# Minibinder variants against a Diabrotica fatty acid-binding protein

The starting design is a 64-residue minibinder whose three helices and tail lie against a liver-like fatty acid-binding protein from Diabrotica. All structures and binding outcomes here are in silico predictions, not measurements.

Target sequence: MVLTGKYTVVGEENFANYLSAMGFPYNYVKYSIDIKQDPDKVTVIKSYEGKSKAVVIPLGVEYEETNALGVVVKCMARFEGDILIVQAGDVTKTYTFTPTGGNIVYKSPISSGKLIFKSDE

Starting design: ESKLIREQKRLLKELERKGMSYRERQFAVIDFLKEFAKKNGVSYKEATIEVFFYYNGKNLIPFD

Computed backbone of the complex, before any changes:
Amino acid sequence: MVLTGKYTVVGEENFANYLSAMGFPYNYVKYSIDIKQDPDKVTVIKSYEGKSKAVVIPLGVEYEETNALGVVVKCMARFEGDILIVQAGDVTKTYTFTPTGGNIVYKSPISSGKLIFKSDE
Amino acid sequence: ESKLIREQKRLLKELERKGMSYRERQFAVIDFLKEFAKKNGVSYKEATIEVFFYYNGKNLIPFD
């Protein structure tokens, strides 16, 4: 399972500006993720300073996420090859991960940004 | 729960009932938080952080 692994944020490209453009008045943190890829879903557990939040991403079926301000968004997720693509309303999130690291690209109609991860193993 | 959280939840329910898009609801919530902050003498960041802690706990994990 290509995405399965543990990763930690080590950098970014334009992500602070992306957050600001999308209306968030705070910056990113160097969190860790634990990704488990199954045939029908991807589970992502974000962790920072002893706290965690999990998202279960079913593949090929509509599901809901709640963003940081409590706004609910309908999502659909699929793979293109080894790349996970999550469409969350008008935001496309693209997960590209390998055994050495990866990135998540966030793209909206008005801005884009990238978080860069290294593998913890 | 605080007056801010109560009012923000009421707003979200109304916006969903009206069938507003995700982006429209997001900007409406942002506008509400800015106005609430101005009216109550706090910064937009302070108001937004209170809402963030309510929905996400105090772990400050951005963002989606």
């Amino acid at each position: 399972m290509v995405l399965t692994g543990k990763y930690t944020v080590v950098g970014e490209e334009n992500f602070a500006n992306y957050l600001s453009a999308m209306g968030f008045p705070y910056n990113y943190v160097k969190y860790s993720i634990d990704i488990k890829q199954d045939p029908d879903k991807v589970t992502v557990i974000k962790s920072y300073e002893g706290k965690s939040k999990a998202v279960v991403i079913p593949l090929g079926v509509e599901y809901e996420e709640t963003n940081a301000l409590g706004v609910v968004v309908k999502c659909m997720a699929r793979f293109e090859g080894d790349i996970l693509i999550v469409q969350a309303g008008d935001v496309t999130k693209t997960y590209t991960f390998t055994p050495t690291g990866g990135n998540i690209v966030y793209k909206s109609p008005i801005s884009s940004g990238k978080l860069i991860f290294k593998s913890d193993e | 729960e605080s007056k801010l959280i109560r009012e923000q939840k009421r707003l979200l329910k109304e916006l969903e009932r009206k069938g507003m898009s995700y982006r429209e609801r997001q900007f409406a919530v942002i506008d509400f938080l800015k106005e609430f902050a101005k009216k109550n003498g706090v910064s937009y960041k302070e108001a937004t952080i209170e809402v963030f802690f309510y929905y996400n706990g105090k772990n400050l994990i951005p963002f989606d």

The binder's helices gather around target residues Asn67 to Val73, with helices 2 and 3 also reaching the target loop from Gly23 to Tyr26. The tail extends toward target Lys46. Each variant is compared with the best design so far, called the working design.

## Glu16Asp+Phe27Leu

This pair is predicted to be damaging. Binder Glu16 in helix 1 only grazes target Val72, as Phe27 in helix 2 does target Ile110, and neither smaller replacement holds a contact. Binder Arg23 also loses its packing against target Asp90, and Asn56 its hydrogen bond to the target's Ala68 backbone, so the cost may be indirect.

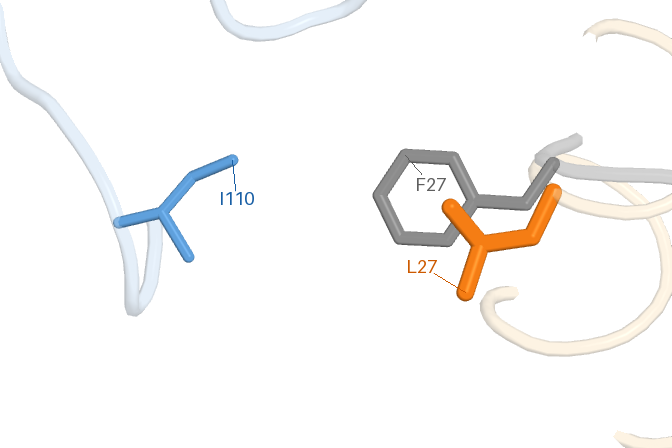
Phe27Leu near target Ile110, with the old side chain gray, the new one orange and target residues blue. In every panel, a dashed line is a polar contact in that particular model; the text follows the consensus of the predictions, so the two can differ.

## Ile30Leu+Asn59Asp

The variant scores below the working design. In helix 2, Leu30 keeps isoleucine's contact with target Gly23 and adds target Leu69, while Asp59 in the tail stays at the fringe, near target Lys51. Binder Lys45 leaves target Pro25, but the contacts offer no clear explanation.

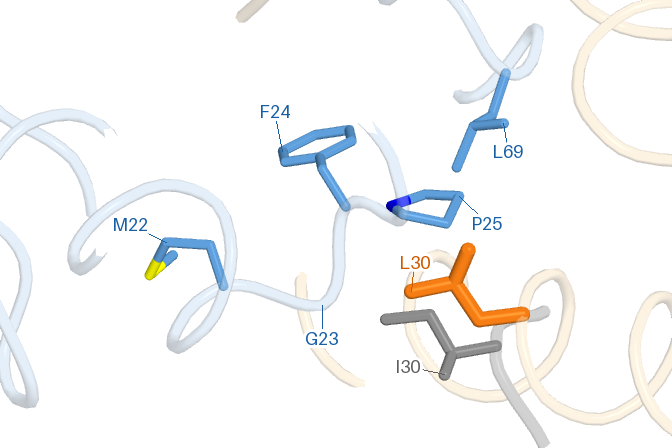
Ile30Leu with target Gly23, Phe24, Pro25 and Leu69.

## Ile30Thr+Asn56Phe

Predicted binding is essentially unchanged. Thr30 still rests on target Gly23. In helix 3, Asn56 hydrogen-bonds to target Lys53 and the Ala68 backbone, whereas Phe56 lies across target Lys53, Thr66, Asn67 and Ala68. The wider packing may offset the lost bonds, but the variant is not kept.

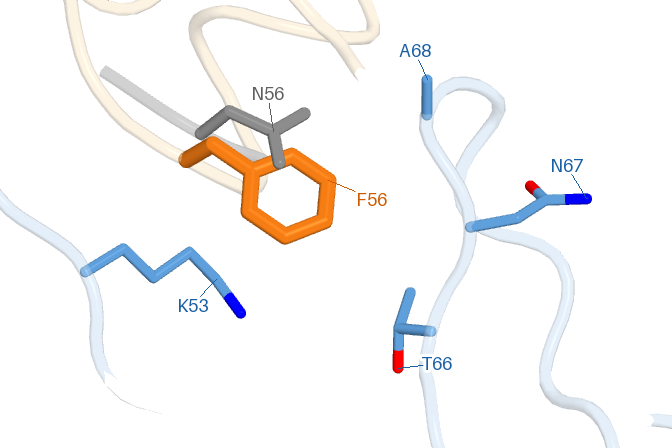
Asn56Phe with target Lys53, Thr66, Asn67 and Ala68.

## Tyr44Trp+Asn56Asp

Together these are predicted to diminish binding. Trp44 in helix 3 keeps tyrosine's contact with target Pro25 but loses its hydrogen bond to the target's Gly23 backbone. Asp56 forms a salt bridge with target Lys53 and gives up the Ala68 bond, having no side-chain donor. The charge pair seems not to repay these losses.

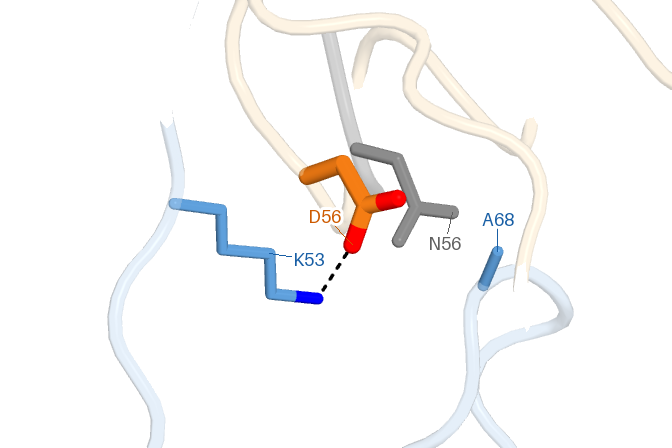
Asn56Asp with target Lys53 and Ala68.

## Lys45Val+Ile61Glu

Predicted binding is reduced. Val45 in helix 3 sits against target Pro25, as lysine does. In the tail, Ile61 lies along target Lys46, Ser47 and Tyr48, whereas Glu61 touches target Tyr31 and forms a salt bridge with Lys46. Stripping water from a carboxylate may cost more than the bridge returns, though Val45, a poor helix former, could also contribute.

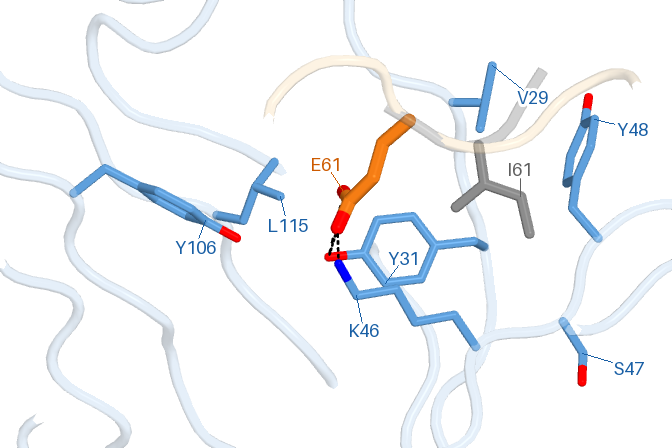
Ile61Glu with target Tyr31, Lys46, Ser47 and Tyr48.

## Gln8Leu+Asn59Glu

This combination is predicted to be damaging. Gln8 in helix 1 hydrogen-bonds to the backbone of target Leu69, which the nonpolar Leu8 merely brushes. Glu59 settles against target Lys53, but binder Asp64 loses its salt bridge to target Lys46 and Asn56 its bond to target Ala68. These polar losses may outweigh the added packing.

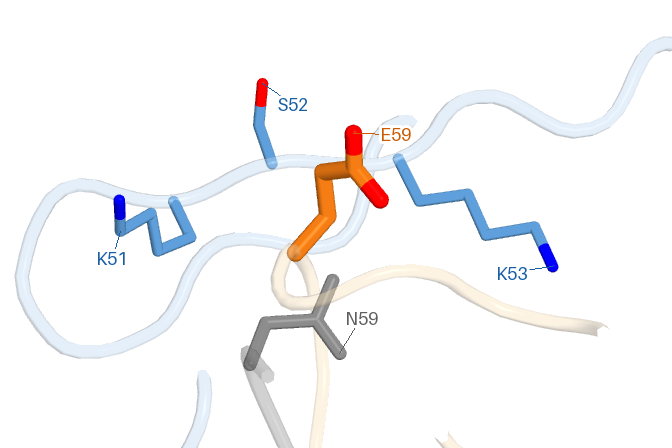
Asn59Glu with target Lys51, Ser52 and Lys53.

## Gln8Lys+Gln26Met

The pair scores below the working design. Lys8 preserves the bond to the target's Leu69 backbone. In helix 2, Met26 trades glutamine's hydrogen bond to target Asn67 for nonpolar contact with target Phe24 and Val71. Leaving that amide without this partner is a plausible cost, although the new charge on Lys8 cannot be excluded.

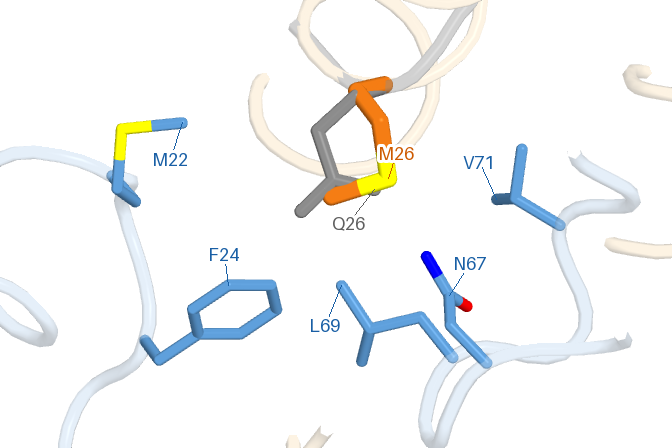
Gln26Met with target Phe24, Asn67 and Val71.

## Gln26Phe+Phe63Tyr

These mutations are predicted to diminish binding. Phe26 meets target Phe24 and Leu69 but, like methionine, lacks the bond to target Asn67. In the tail, Tyr63 keeps target Leu19 and exchanges target Tyr26 for Phe15, Tyr31 and Lys46. Binder Ile30 and Lys45 lose touch with the target's Gly23 loop, so the added bulk may disturb the fit.

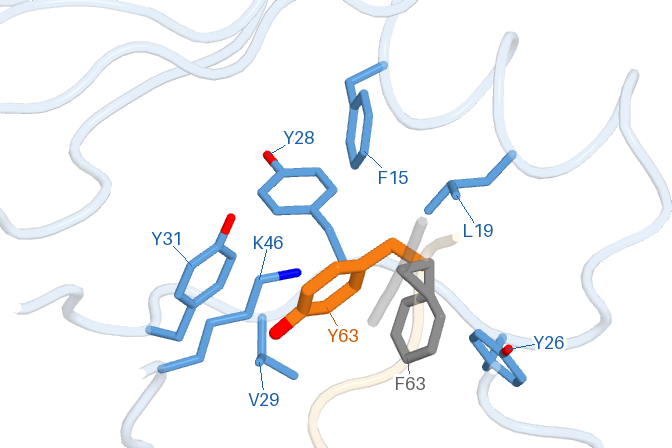
Phe63Tyr with target Phe15, Leu19, Tyr26, Tyr31 and Lys46.

## Gln26His+Asn59Gly

Predicted binding is improved, and this variant becomes the working design. His26 retains the hydrogen bond to target Asn67, adds one to the target's Met22 backbone and rests against target Phe24. Its ring can both pack and hydrogen-bond, which appears to suit this partly polar site. Binder Leu33 also reaches target Leu69. Gly59 hardly meets the target but may help the tail turn, so the credit cannot be assigned.

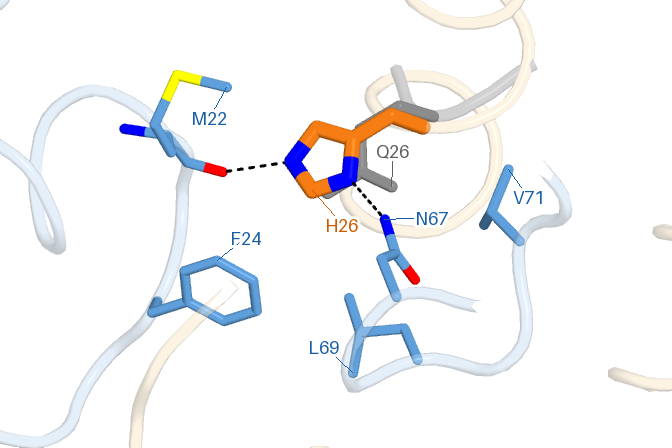
Gln26His with target Met22, Phe24 and Asn67.

## Tyr44Phe+Tyr55Asp

The variant is predicted to be damaging. Phe44 stays on target Pro25 but lacks the hydroxyl that bonds to the target's Gly23 backbone. Further along helix 3, Tyr55 covers target Leu69 and Gly70, whereas Asp55 only skims Gly70. A short, charged side chain is probably a poor cover for this nonpolar turn, and either loss could matter.

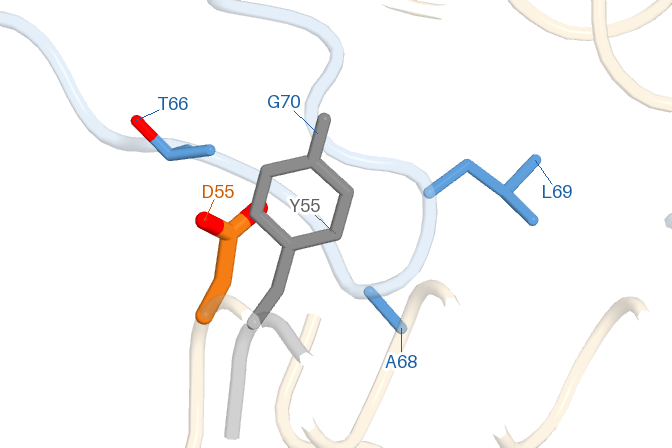
Tyr55Asp with target Leu69 and Gly70.

## Thr48Ala+Asn56His

This pair is predicted to boost binding and joins Gln26His+Asn59Gly in the working design. In helix 3, Ala48 keeps threonine's contact with target Pro25 and releases target Tyr26. His56 packs against target Thr66 and Ala68, bonds to the target's Asn67 backbone, and uses its own backbone to bond to target Lys53. Binder His26 also gains packing against target Met22.

Histidine may combine the coverage of Phe56 with the polarity of Asn56, while alanine may steady the helix. Neither mutation is tested alone.

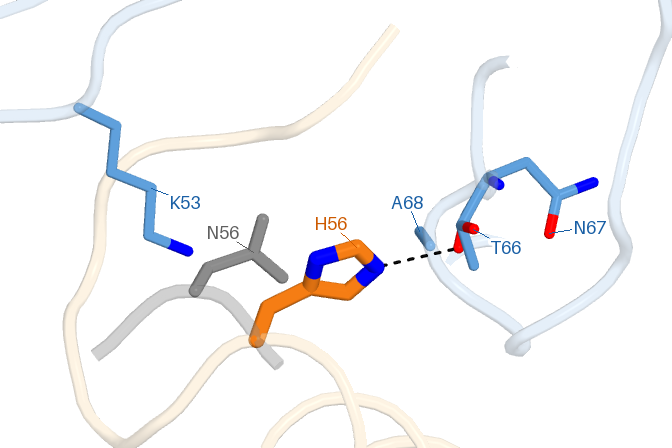
Asn56His with target Lys53, Thr66, Asn67 and Ala68.

## Leu60Pro+Phe63Pro

Both prolines are predicted to be tolerated, without being adopted. Pro60 turns a glancing contact with target Tyr48 into a steady one. Phe63, which now lies on target Lys53 and Ala68, gives way to a proline touching target Tyr26 and Ala68, and its backbone bond to target Tyr26 survives. The aromatic ring seems dispensable.

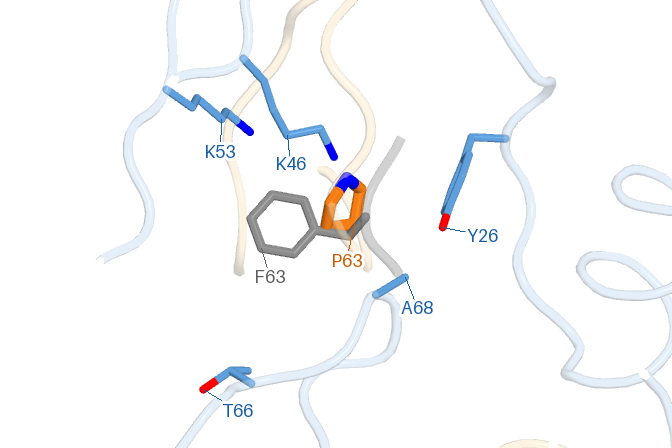
Phe63Pro with target Tyr26, Lys53 and Ala68.

## Ile61Phe+Phe63Val

The variant scores about level with the working design, which stays. Phe61 meets target Val29 and Tyr31 in place of Lys46, Lys51 and Ser52. Val63 makes only fleeting contact, and binder Asp64 loses its salt bridge to target Lys46. The tail appears able to rearrange at little net cost.

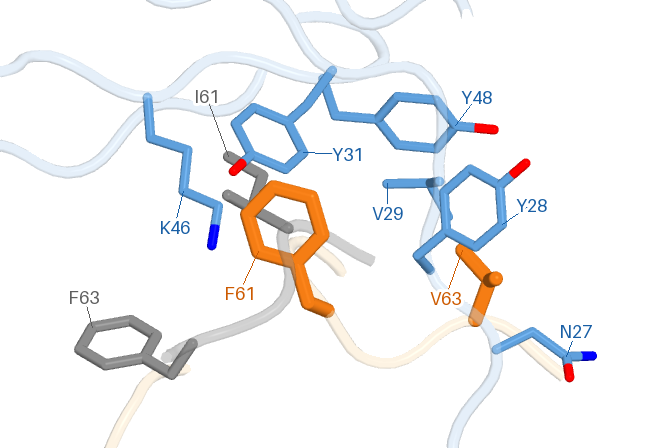
Ile61Phe+Phe63Val with target Asn27, Val29, Tyr31 and Lys46, the old binder laid onto the new pose.

## His56Gln+Leu60Arg

Predicted binding is reduced. Gln56 still bonds to target Lys53 and the Asn67 backbone and touches Ala68, but loses target Thr66, suggesting that hydrogen bonds alone do not replace the ring. Arg60 loses leucine's faint contacts and puts a positive charge near a lysine-rich part of the target, which could also be responsible.

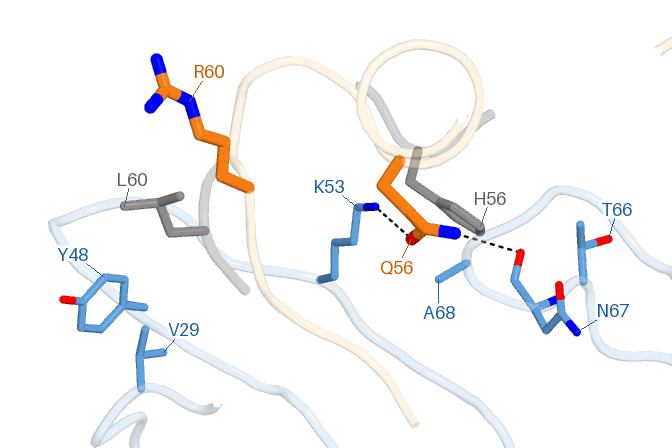
His56Gln+Leu60Arg with target Tyr48, Lys53, Thr66, Asn67 and Ala68.

## Arg25Glu+Tyr55Asn

These mutations are predicted to diminish binding. Arg25 in helix 2 lies along target Val71 and donates a hydrogen bond to the Val72 backbone. Glu25, shorter and unable to donate, hardly reaches either. Asn55 meets target Thr66 instead of Gly70. Both changes loosen contact with the same target segment, a likely reason for the decline.

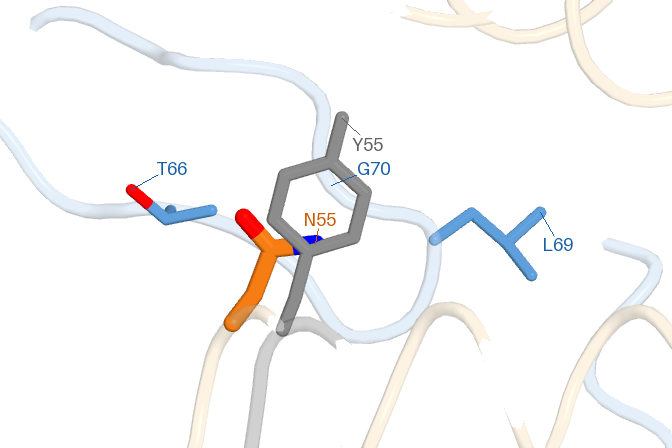
Tyr55Asn with target Thr66, Leu69 and Gly70.

## Phe52Met+Leu60Tyr

The pair is predicted to be tolerated, and the working design stands. Met52 in helix 3 keeps phenylalanine's contacts with target Tyr26 and Ala68 and adds Pro25, so a flexible hydrophobic side chain seems adequate here. Tyr60 remains as peripheral as leucine, just brushing target Lys53.

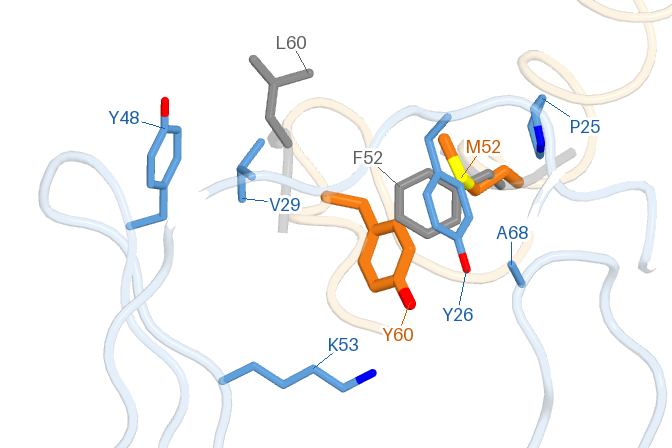
Phe52Met+Leu60Tyr with target Pro25, Tyr26, Lys53 and Ala68.

## Arg25Tyr+Tyr44Glu

This variant scores far below the working design. Tyr25 keeps target Val71 but loses the bond to the Val72 backbone. Glu44 touches target Pro25 and loses the bond to the Gly23 backbone. The binder shifts, and its Tyr22 leaves target Asn67 and Val71 for Gly89 and Asp90. The two lost bonds may jointly hold the original pose.

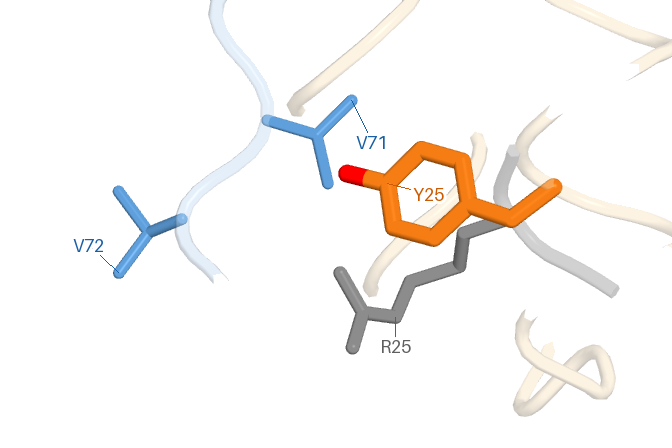
Arg25Tyr with target Val71 and Val72.

## Val51Ile+Phe63Leu

Predicted binding barely changes, and the variant is not retained. Ile51 in helix 3 meets target Leu69 just as valine does. Leu63 keeps target Lys53 but loses Ala68 and the backbone bond to target Tyr26, again suggesting an undemanding tail position.

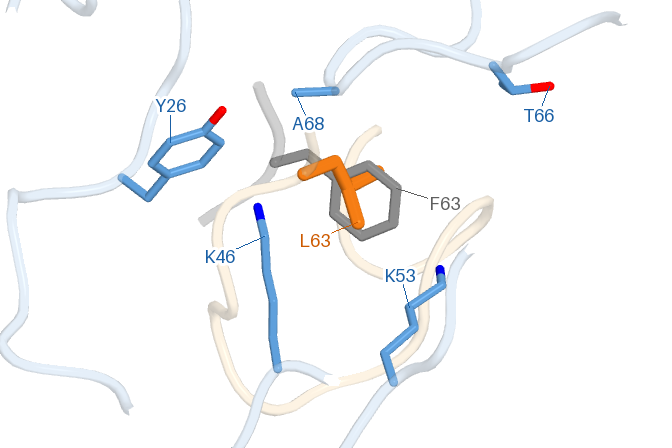
Phe63Leu with target Tyr26, Lys53 and Ala68.

## Final design and target preferences

The best design carries Gln26His+Thr48Ala+Asn56His+Asn59Gly. It scores far above the starting design, with a confidently modelled interface.

Final design: ESKLIREQKRLLKELERKGMSYRERHFAVIDFLKEFAKKNGVSYKEAAIEVFFYYHGKGLIPFD

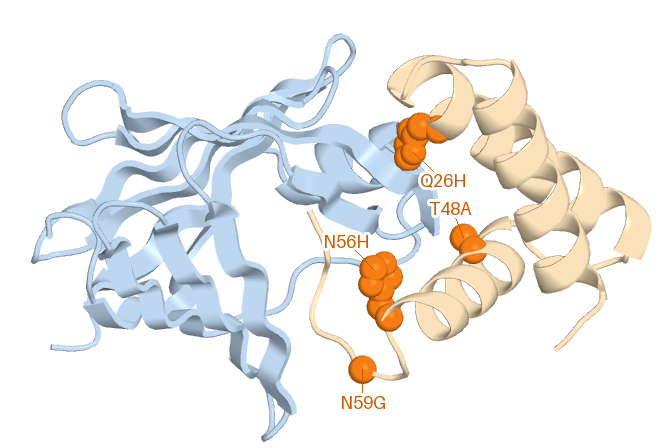
The final complex, with the target pale blue, the binder pale orange and the side chains that differ from the start as orange spheres.

Because the mutations come in pairs, preferences at single positions are inferences. The predictions favor histidine at binder positions 26 and 56, where a polar ring can both pack and hydrogen-bond around target Asn67. Small residues accompany these, alanine at 48 and glycine at 59.

They also favor keeping the donors that reach the target's backbone: binder Arg25 to Val72, Tyr44 to Gly23 and, less clearly, Gln8 to Leu69. Nonpolar cover for target Ala68 to Val71 comes from binder Leu12, Tyr22, Val29, Leu33, Val51, Phe52 and Tyr55, with isoleucine tolerated at 51 and methionine at 52. Binder positions 60, 61 and 63 accept several uncharged side chains.

The predictions disfavor purely hydrophobic residues at binder position 26, short polar ones at 55 and, most strongly, replacing Arg25 and Tyr44 together. Every variant that introduces an acidic residue also scores lower, even when it forms a salt bridge with a target lysine.